Interviewer: The target is a nuclear transport factor 2 family protein from Rhodococcus, and the binder is an 85-residue minibinder.
Target sequence: MSDHALLARLELLEGRVGELEDHRDITQLIAFIGPACDSGAADAFADRFLPDGVYNVGARAFVGSDQVRKVVAEGRHLEYMAAGCAHLMTPPHIEVDGDRAVAVNYTVLAIHSTETELWEPRRVSANRWMLRRVDGAWKVQDRSIDVLDGSASARELLGAVLGASNVF
Starting binder sequence: SELIEILKRLVRLLQILIANMDSGDPEEAMEEAEVLIEIIEELIEEIENNDDFKGDEEVEEIIEELKEKLEYLQERLKELQKQMR

The predicted pose of the binder on its target:
Amino acid sequence: MSDHALLARLELLEGRVGELEDHRDITQLIAFIGPACDSGAADAFADRFLPDGVYNVGARAFVGSDQVRKVVAEGRHLEYMAAGCAHLMTPPHIEVDGDRAVAVNYTVLAIHSTETELWEPRRVSANRWMLRRVDGAWKVQDRSIDVLDGSASARELLGAVLGASNVF
Amino acid sequence: SELIEILKRLVRLLQILIANMDSGDPEEAMEEAEVLIEIIEELIEEIENNDDFKGDEEVEEIIEELKEKLEYLQERLKELQKQMR
Repeated sequence: MSDHALLARLELLEGRVGELEDHRDITQLIAFIGPACDSGAADAFADRFLPDGVYNVGARAFVGSDQVRKVVAEGRHLEYMAAGCAHLMTPPHIEVDGDRAVAVNYTVLAIHSTETELWEPRRVSANRWMLRRVDGAWKVQDRSIDVLDGSASARELLGAVLGASNVF
Repeated sequence: SELIEILKRLVRLLQILIANMDSGDPEEAMEEAEVLIEIIEELIEEIENNDDFKGDEEVEEIIEELKEKLEYLQERLKELQKQMR
């Protein structure tokens, strides 16, 4: 086998395996976020974002690592944890282009009610993830969330990546 | 050397595919694993039939690592194919 033929086959295989690795790594990143959030692991949660990454929840944006950490460490999330909560992440749809990726999925926030002794879905949200590979690791550049309450904005957030050669 | 770097790239591909097989998405990676096995087997045969590499300890060590991981990958493929049936 010639060296050029071997190298060409190797490069093609590395490309295909790299795509598999990217999808798996991004899926694992998204799957990590719920447990990190619900366990109060604010540093682990924030570490999955780029230092200048953004967590955008509509009316409020948490910009940069210190702000992103506060999503878990402060405010209403502490009340959710005290009651008992789960941010359930669905498997994402992922589009990868080199060192950039876009993903969409749903979050179902389930909360334990001390009054009813039941676990109730509090809300369902659309997530759009803008991701970058930096130093061999995928990180979140922007996570944008909208509640699926019938508004067009949440549907637009999900729909923008579908069919999606132009999402980059 | 250039050969050593190619062998290291093959070891890396084996590690990635083994990890993918162990995570439970076997159908997605099986075609790539079969292609990688074919490439590695062809290259090992070429190296072992080439006297220029006899006694090269670094090449021999990487070849042994490739063979070990290749055997593991082939065993995992057989196990996963049985689970899918």
The structures are computed models, and every effect on binding we discuss comes from a computed interface score, not from an experiment. The first round makes two substitutions on binder helix 2, E28I/E42Q. Tag the variant against the parent: better, worse or tie?

Designer: Tie, on predicted binding, so the parent stays as it is. In the parent, binder E28 packs against target L20, and binder E42 forms a salt bridge with target R9. I28 has only a marginal contact with L20, and Q42, which is neutral, keeps just a loose contact with R9. Elsewhere, binder N20 picks up a hydrogen bond to target R24. That may help offset the lost salt bridge, though the contacts can't prove it.

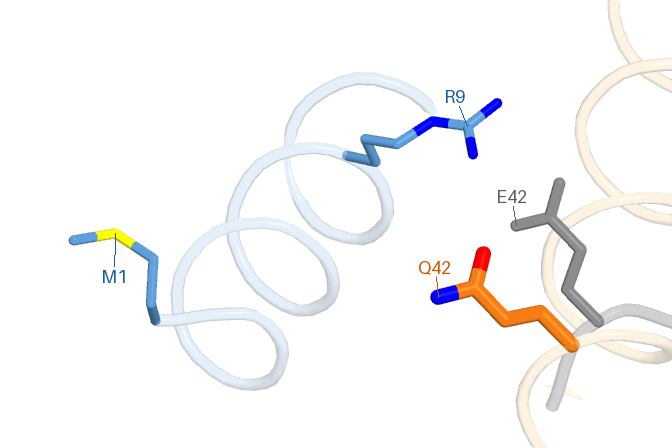
Close-up of E42Q near target M1 and R9, with the old side chain in gray, the new one in orange and the target's residues in blue. The close-ups each come from a single predicted structure, whose polar contacts are dashed; the text goes by what most predictions agree on, which may be fewer bonds.

Interviewer: Next is L10F on binder helix 1 with E32K on helix 2. For binding to the target, is L10F/E32K an upgrade or a downgrade?

Designer: A downgrade, by prediction, and the parent is kept. L10 only grazes its namesake on the target, while F10 reaches much further, packing on target L6, R9, L10 and L13. At the other site, E32 packs among target L13, R16, V17 and L20 and pairs with R16. K32 has no lasting contact at all. A likely reason is charge: lysine is positive, and so is R16. The binder also shifts in its pose, so the two substitutions can't be judged separately.

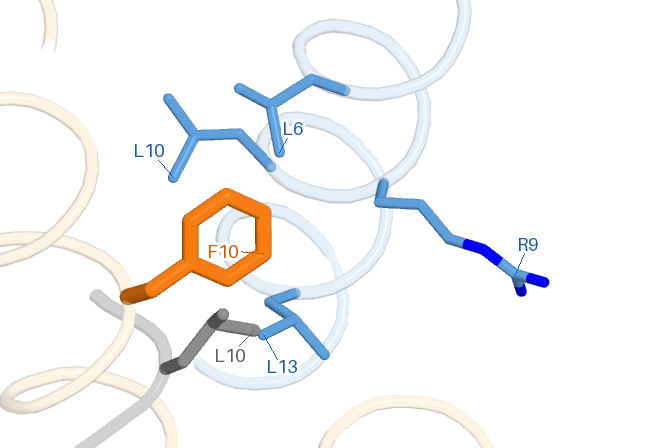
Close-up of L10F with target L6, R9, L10 and L13, the old binder laid onto the new pose.

Interviewer: The third round is E38Q/E46W, both on binder helix 2. Is this variant a stronger binder than the parent?

Designer: No, the prediction has it as equivalent, and the parent carries on. E38 forms a salt bridge with target R9, and Q38, having no charge, is left with a faint contact there. E46 uses its side chain to hydrogen-bond to the backbone of target M1, whereas W46 packs against M1 instead. One plausible reading is that the tryptophan's large surface makes up for the polar contacts that are lost.

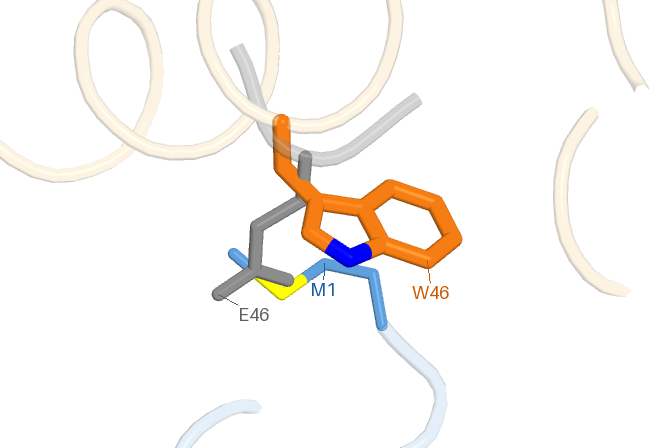
Close-up of E46W beside target M1.

Interviewer: Now L17E on binder helix 1, together with E31Y on helix 2. Better, worse or tie?

Designer: Worse, according to the model, so the parent is unchanged. L17 packs on target V17. E17 still touches V17 and gains a salt bridge with target R24, but it also sits near target E21, another negative charge. E31 gives up its salt bridge with target R16 when it becomes Y31, which packs on target L20. The pose differs as well. The repulsion at E21 and the lost R16 pairing probably both hurt, but nothing here separates them.

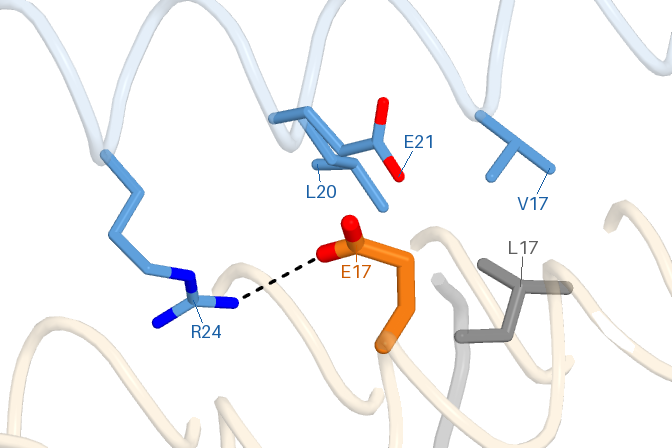
Close-up of L17E near target V17, L20, E21 and R24.

Interviewer: Back to the far end of helix 2, with E42D/E46Y. Is that an upgrade or a downgrade?

Designer: Neither; it is a sideways move in predicted binding, and the parent stays. D42 keeps the negative charge but has a shorter side chain, and it loses the salt bridge with target R9, making only slight contact with target M1. Y46 loses the hydrogen bond to the M1 backbone and finds no stable partner. Two polar contacts vanish with no visible compensation, so the contacts don't explain why the prediction holds level.

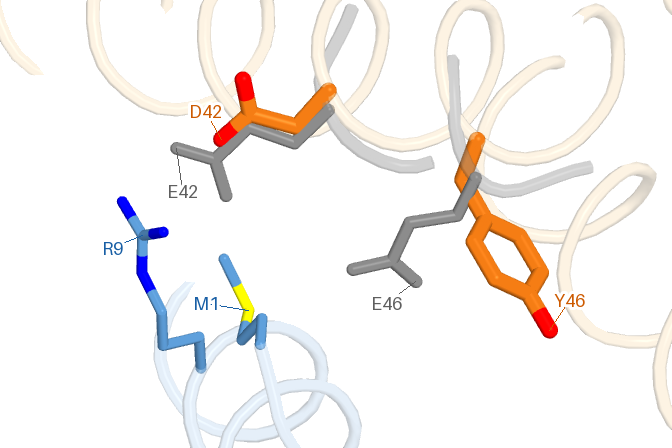
Close-up of E42D and E46Y near target M1 and R9.

Interviewer: The next substitutions are neighbors on binder helix 1, I16L/L17F. Does this variant bind more strongly than the parent?

Designer: No, it is predicted to be far weaker, and the parent is retained. In the parent, I16 packs on target V17 and E21, and L17 packs on V17. With both changed, the model no longer places the binder with any confidence, so there are no new contacts to read. Both replacements are still hydrophobic, so polarity isn't the issue. Phenylalanine's extra bulk is a possible cause, but the pair is never split.

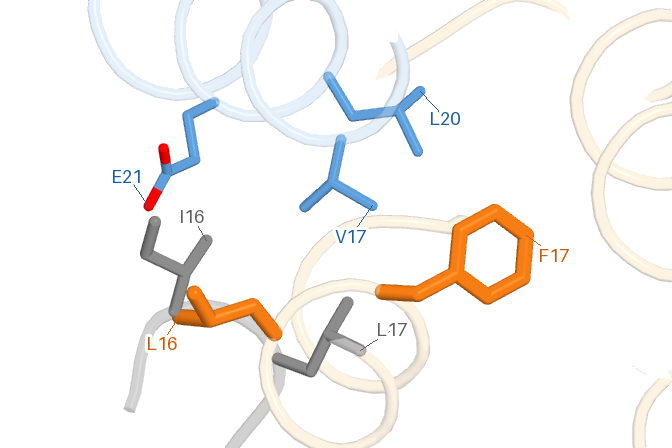
Close-up of I16L and L17F near target V17, L20 and E21.

Interviewer: Round seven pairs E28V with I39L, both on binder helix 2. How would you tag it: better, worse or tie?

Designer: Worse, in the prediction, so the parent stands. V28 still packs on target L20, as E28 does. L39 keeps the packing that I39 has on target R9 and adds target L6. So the local picture looks intact or even improved. The losses are elsewhere: binder L13 and E32 both let go of target L13, and E32 also leaves target V17. Those losses fit the result, but why these substitutions would cause them isn't clear.

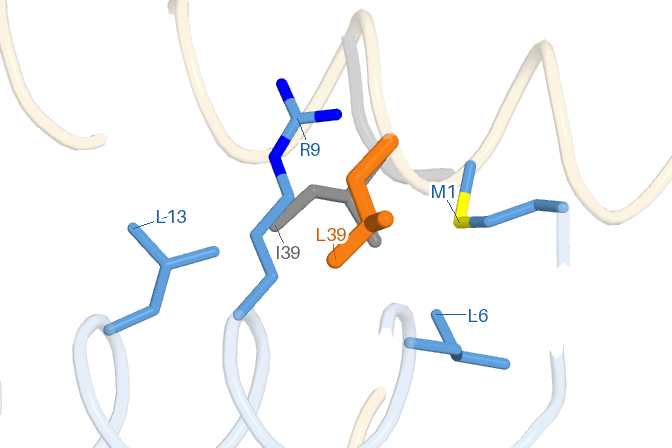
Close-up of I39L near target M1, L6, R9 and L13.

Interviewer: Then L13F on binder helix 1 with E28R on helix 2. For binding to the target, upgrade or downgrade?

Designer: A large downgrade, as modelled, and the parent remains. L13 sits amid target L13, E14 and V17, while E28 packs on target L20. In the variant the model can't settle on a reliable placement for the binder. Phenylalanine may simply be too big for the space leucine fills, though E28R also flips a charge and could share the blame.

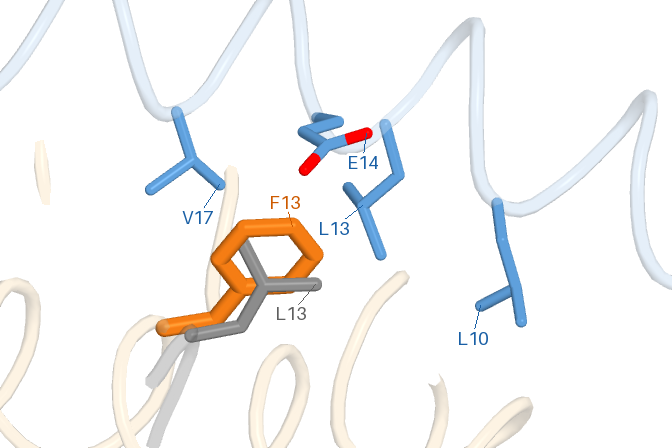
Close-up of L13F near target L10, L13, E14 and V17.

Interviewer: This round trims three side chains to alanine: L10A/I16A on helix 1 and V35A on helix 2. Is it a stronger binder than the parent?

Designer: No, equivalent by prediction, so the parent is kept. A10 grazes target L10 much as leucine does, and A35 still packs on target L13 as V35 does. A16 is the one that pulls back, with only light contact left to target V17 and E21. Around them, binder R9 gains a salt bridge with target E11 but stops packing on target L10, and binder E38 loses its salt bridge with target R9. These gains and losses may roughly cancel. At the least, the predicted binding doesn't hinge on full-sized side chains at all three positions.

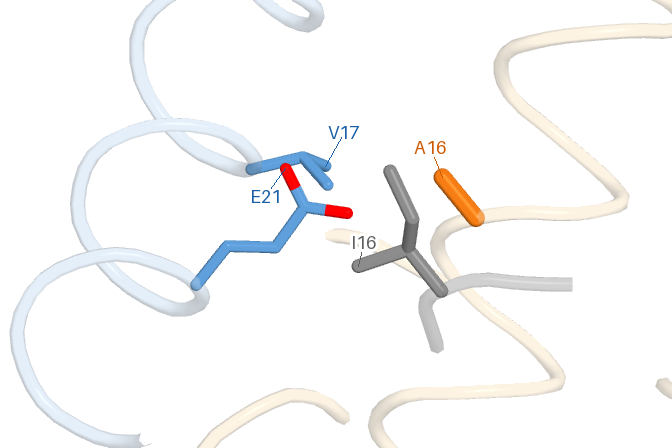
Close-up of I16A near target V17 and E21.

Interviewer: Next, R9S on binder helix 1 and E28D on helix 2. Better, worse or tie?

Designer: Much worse, on the computed score, and the parent holds. R9 does two jobs: it packs on target L10 and forms a salt bridge with target E14. Serine is small and uncharged, so it can do neither in the same way. E28, which packs on target L20, becomes a shorter acid. The binder's placement becomes unreliable. Losing the arginine is the likelier cause, since E28D is the milder change, but that is an inference.

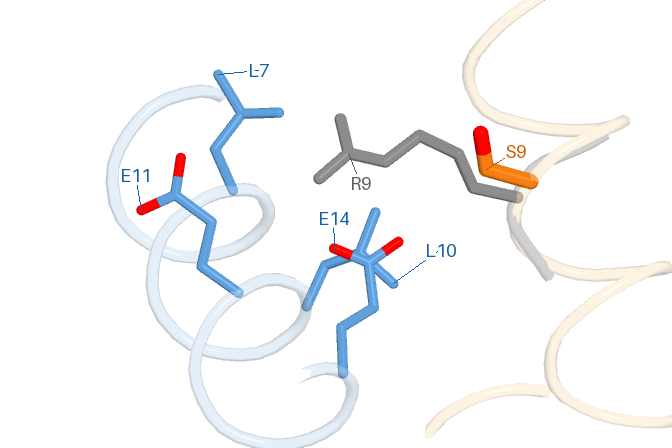
Close-up of R9S near target L7, L10, E11 and E14, with the variant laid onto the parent's pose.

Interviewer: Two leucines on binder helix 2 turn charged in L36R/L43E. Upgrade or downgrade?

Designer: A steep downgrade in predicted binding; the parent is untouched. L36 packs on target L13, and L43 lightly touches target L6. Both partners are greasy, so a charged side chain is a poor match for either. The model again fails to give a dependable pose, which means the contacts of R36 and E43 can't be described, nor can the damage be divided between them.

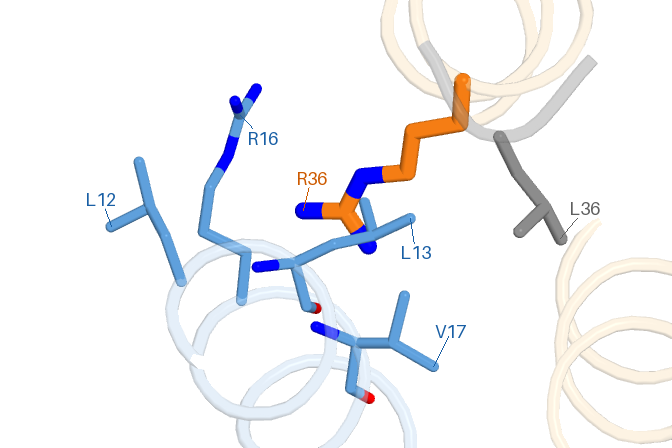
Close-up of L36R near target L12, L13, R16 and V17, with the variant laid onto the parent's pose.

Interviewer: Now a trio: L3M/N20L on binder helix 1 and L43T on helix 2. Is this variant stronger than the parent?

Designer: Yes, far stronger by prediction, and it becomes the new parent. The clearest change is at position 20. N20 only brushes target R24, while L20 packs on both target L20 and R24. A hydrophobic side chain suits a leucine neighbor better than asparagine does, which may explain much of the gain. M3 has no lasting target contact, just like L3, and T43 touches target L6 as lightly as L43 did. Still, the three arrive together, so L20 can't claim all the credit.

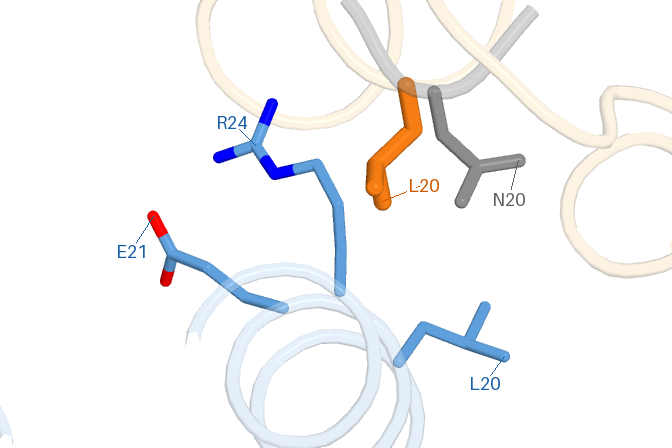
Close-up of N20L near target L20, E21 and R24.

Interviewer: On that new parent, the next round tries I16R on helix 1 with E42D on helix 2. Tag it: better, worse or tie?

Designer: Better, as predicted by the model, and it becomes the parent. I16 packs on target V17 and E21. R16 keeps both contacts and adds a salt bridge with E21, a sensible match of positive to negative. D42 again loses the salt bridge with target R9, leaving a faint contact with target M1. Binder E31 now pairs with target R16, while binder L17 no longer packs on target V17. The arginine is the likelier source of the gain, though it isn't tested alone.

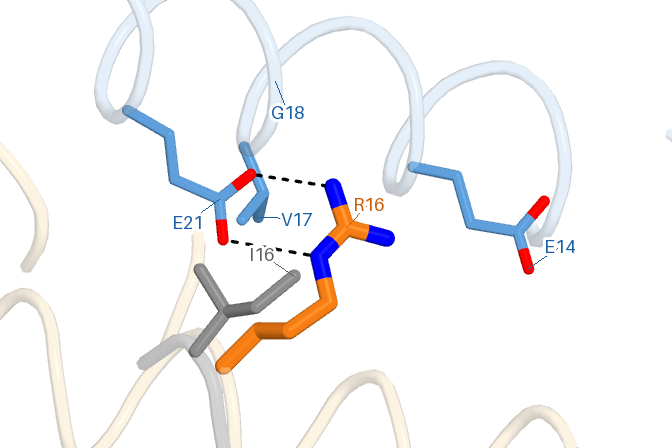
Close-up of I16R near target E14, V17, G18 and E21.

Interviewer: Both helix 1 arginines then change at once, in R9F/R16E. Is that an upgrade or a downgrade?

Designer: A severe downgrade, by prediction, so the parent with both arginines stays. F9 still packs on target L10 and E14, but the salt bridge with E14 is gone. E16 stays against target E21, where two negative charges now face each other in place of a salt bridge. Losing favorable charge pairing at both sites is the simplest explanation, and the pair leaves their shares unknown.

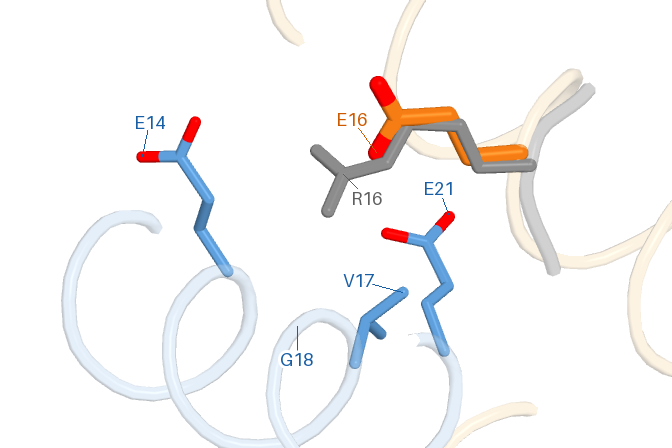
Close-up of R16E near target E14, V17, G18 and E21.

Interviewer: And E2L at the start of helix 1 with E46H on helix 2. Is it a stronger binder than the parent?

Designer: Yes, it is predicted to be stronger, and it becomes the parent. E2 sits near target D3, another acid; L2 removes that clash of charge and packs on target D3 and H4. H46 keeps the hydrogen bond to the M1 backbone, adds one to D3 and packs on target L6. Removing two negative charges near D3 plausibly helps. Binder R9 also gains a salt bridge with target E11, although binder E31 and E38 lose theirs with target R16 and R9.

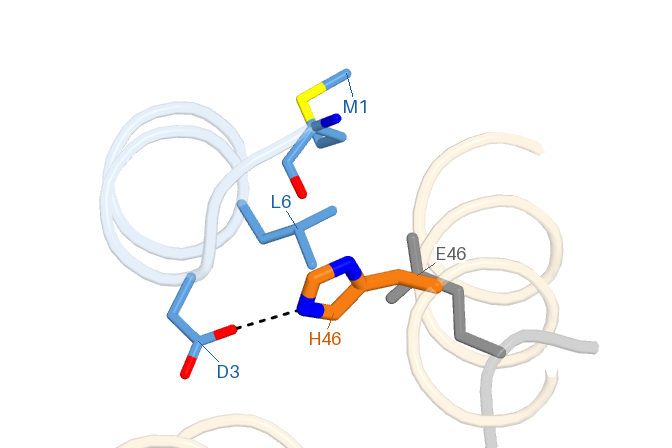
Close-up of E46H near target M1, D3 and L6.

Interviewer: So which design finishes as the overall best?

Designer: This last one, predicted to bind far better than the starting design. It carries E2L, L3M, I16R, N20L, E42D, L43T and E46H.
Final binder sequence: SLMIEILKRLVRLLQRLIALMDSGDPEEAMEEAEVLIEIIEDTIEHIENNDDFKGDEEVEEIIEELKEKLEYLQERLKELQKQMR

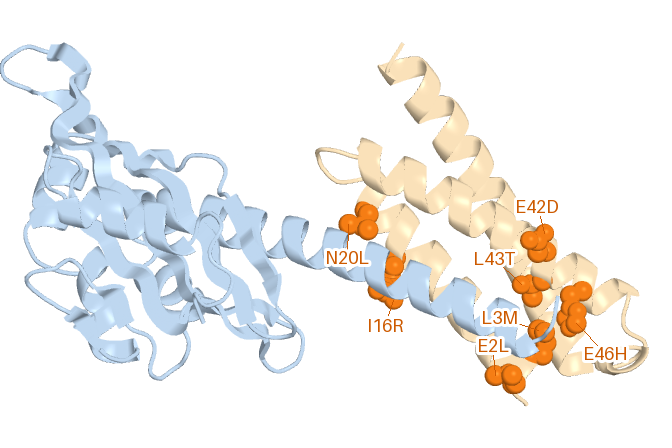
The whole final complex, with the target in pale blue, the binder in pale orange and the side chains that differ from the start as orange spheres.

Interviewer: What, then, does this target want from a binder?

Designer: The predictions favor a greasy stripe flanked by matched charges. Target L10, L13, V17 and L20 form the stripe, met by binder L13, L17, L20 and L36. Leucine serves well at these positions. Phenylalanine at 13 or 17 and arginine at 36 all appear in variants that fall far behind, though always alongside another substitution. Position 35 looks more forgiving, since alanine there is part of a tie.

Target E11, E14 and E21 call for positive charge, supplied by binder R9 and R16. Both rounds that remove R9 fare very badly, and an acid facing E21, at binder 16 or 17, appears only in losing variants. Target R9 and R16 favor acids: E32 is worth keeping, as its swap to lysine belongs to a losing pair. Around target R9, single salt bridges seem replaceable, because losing one at 38 or 42 can still end in a tie. In the final model, D42 does pair with R9.

Near target M1, D3 and L6, the predictions favor L2 and H46 over acids. Binder position 28 stays unresolved: isoleucine is in a tie, while valine, arginine and aspartate are all in losing pairs. Above all, avoid oversized or charged side chains against the leucine stripe, and avoid placing like charges together.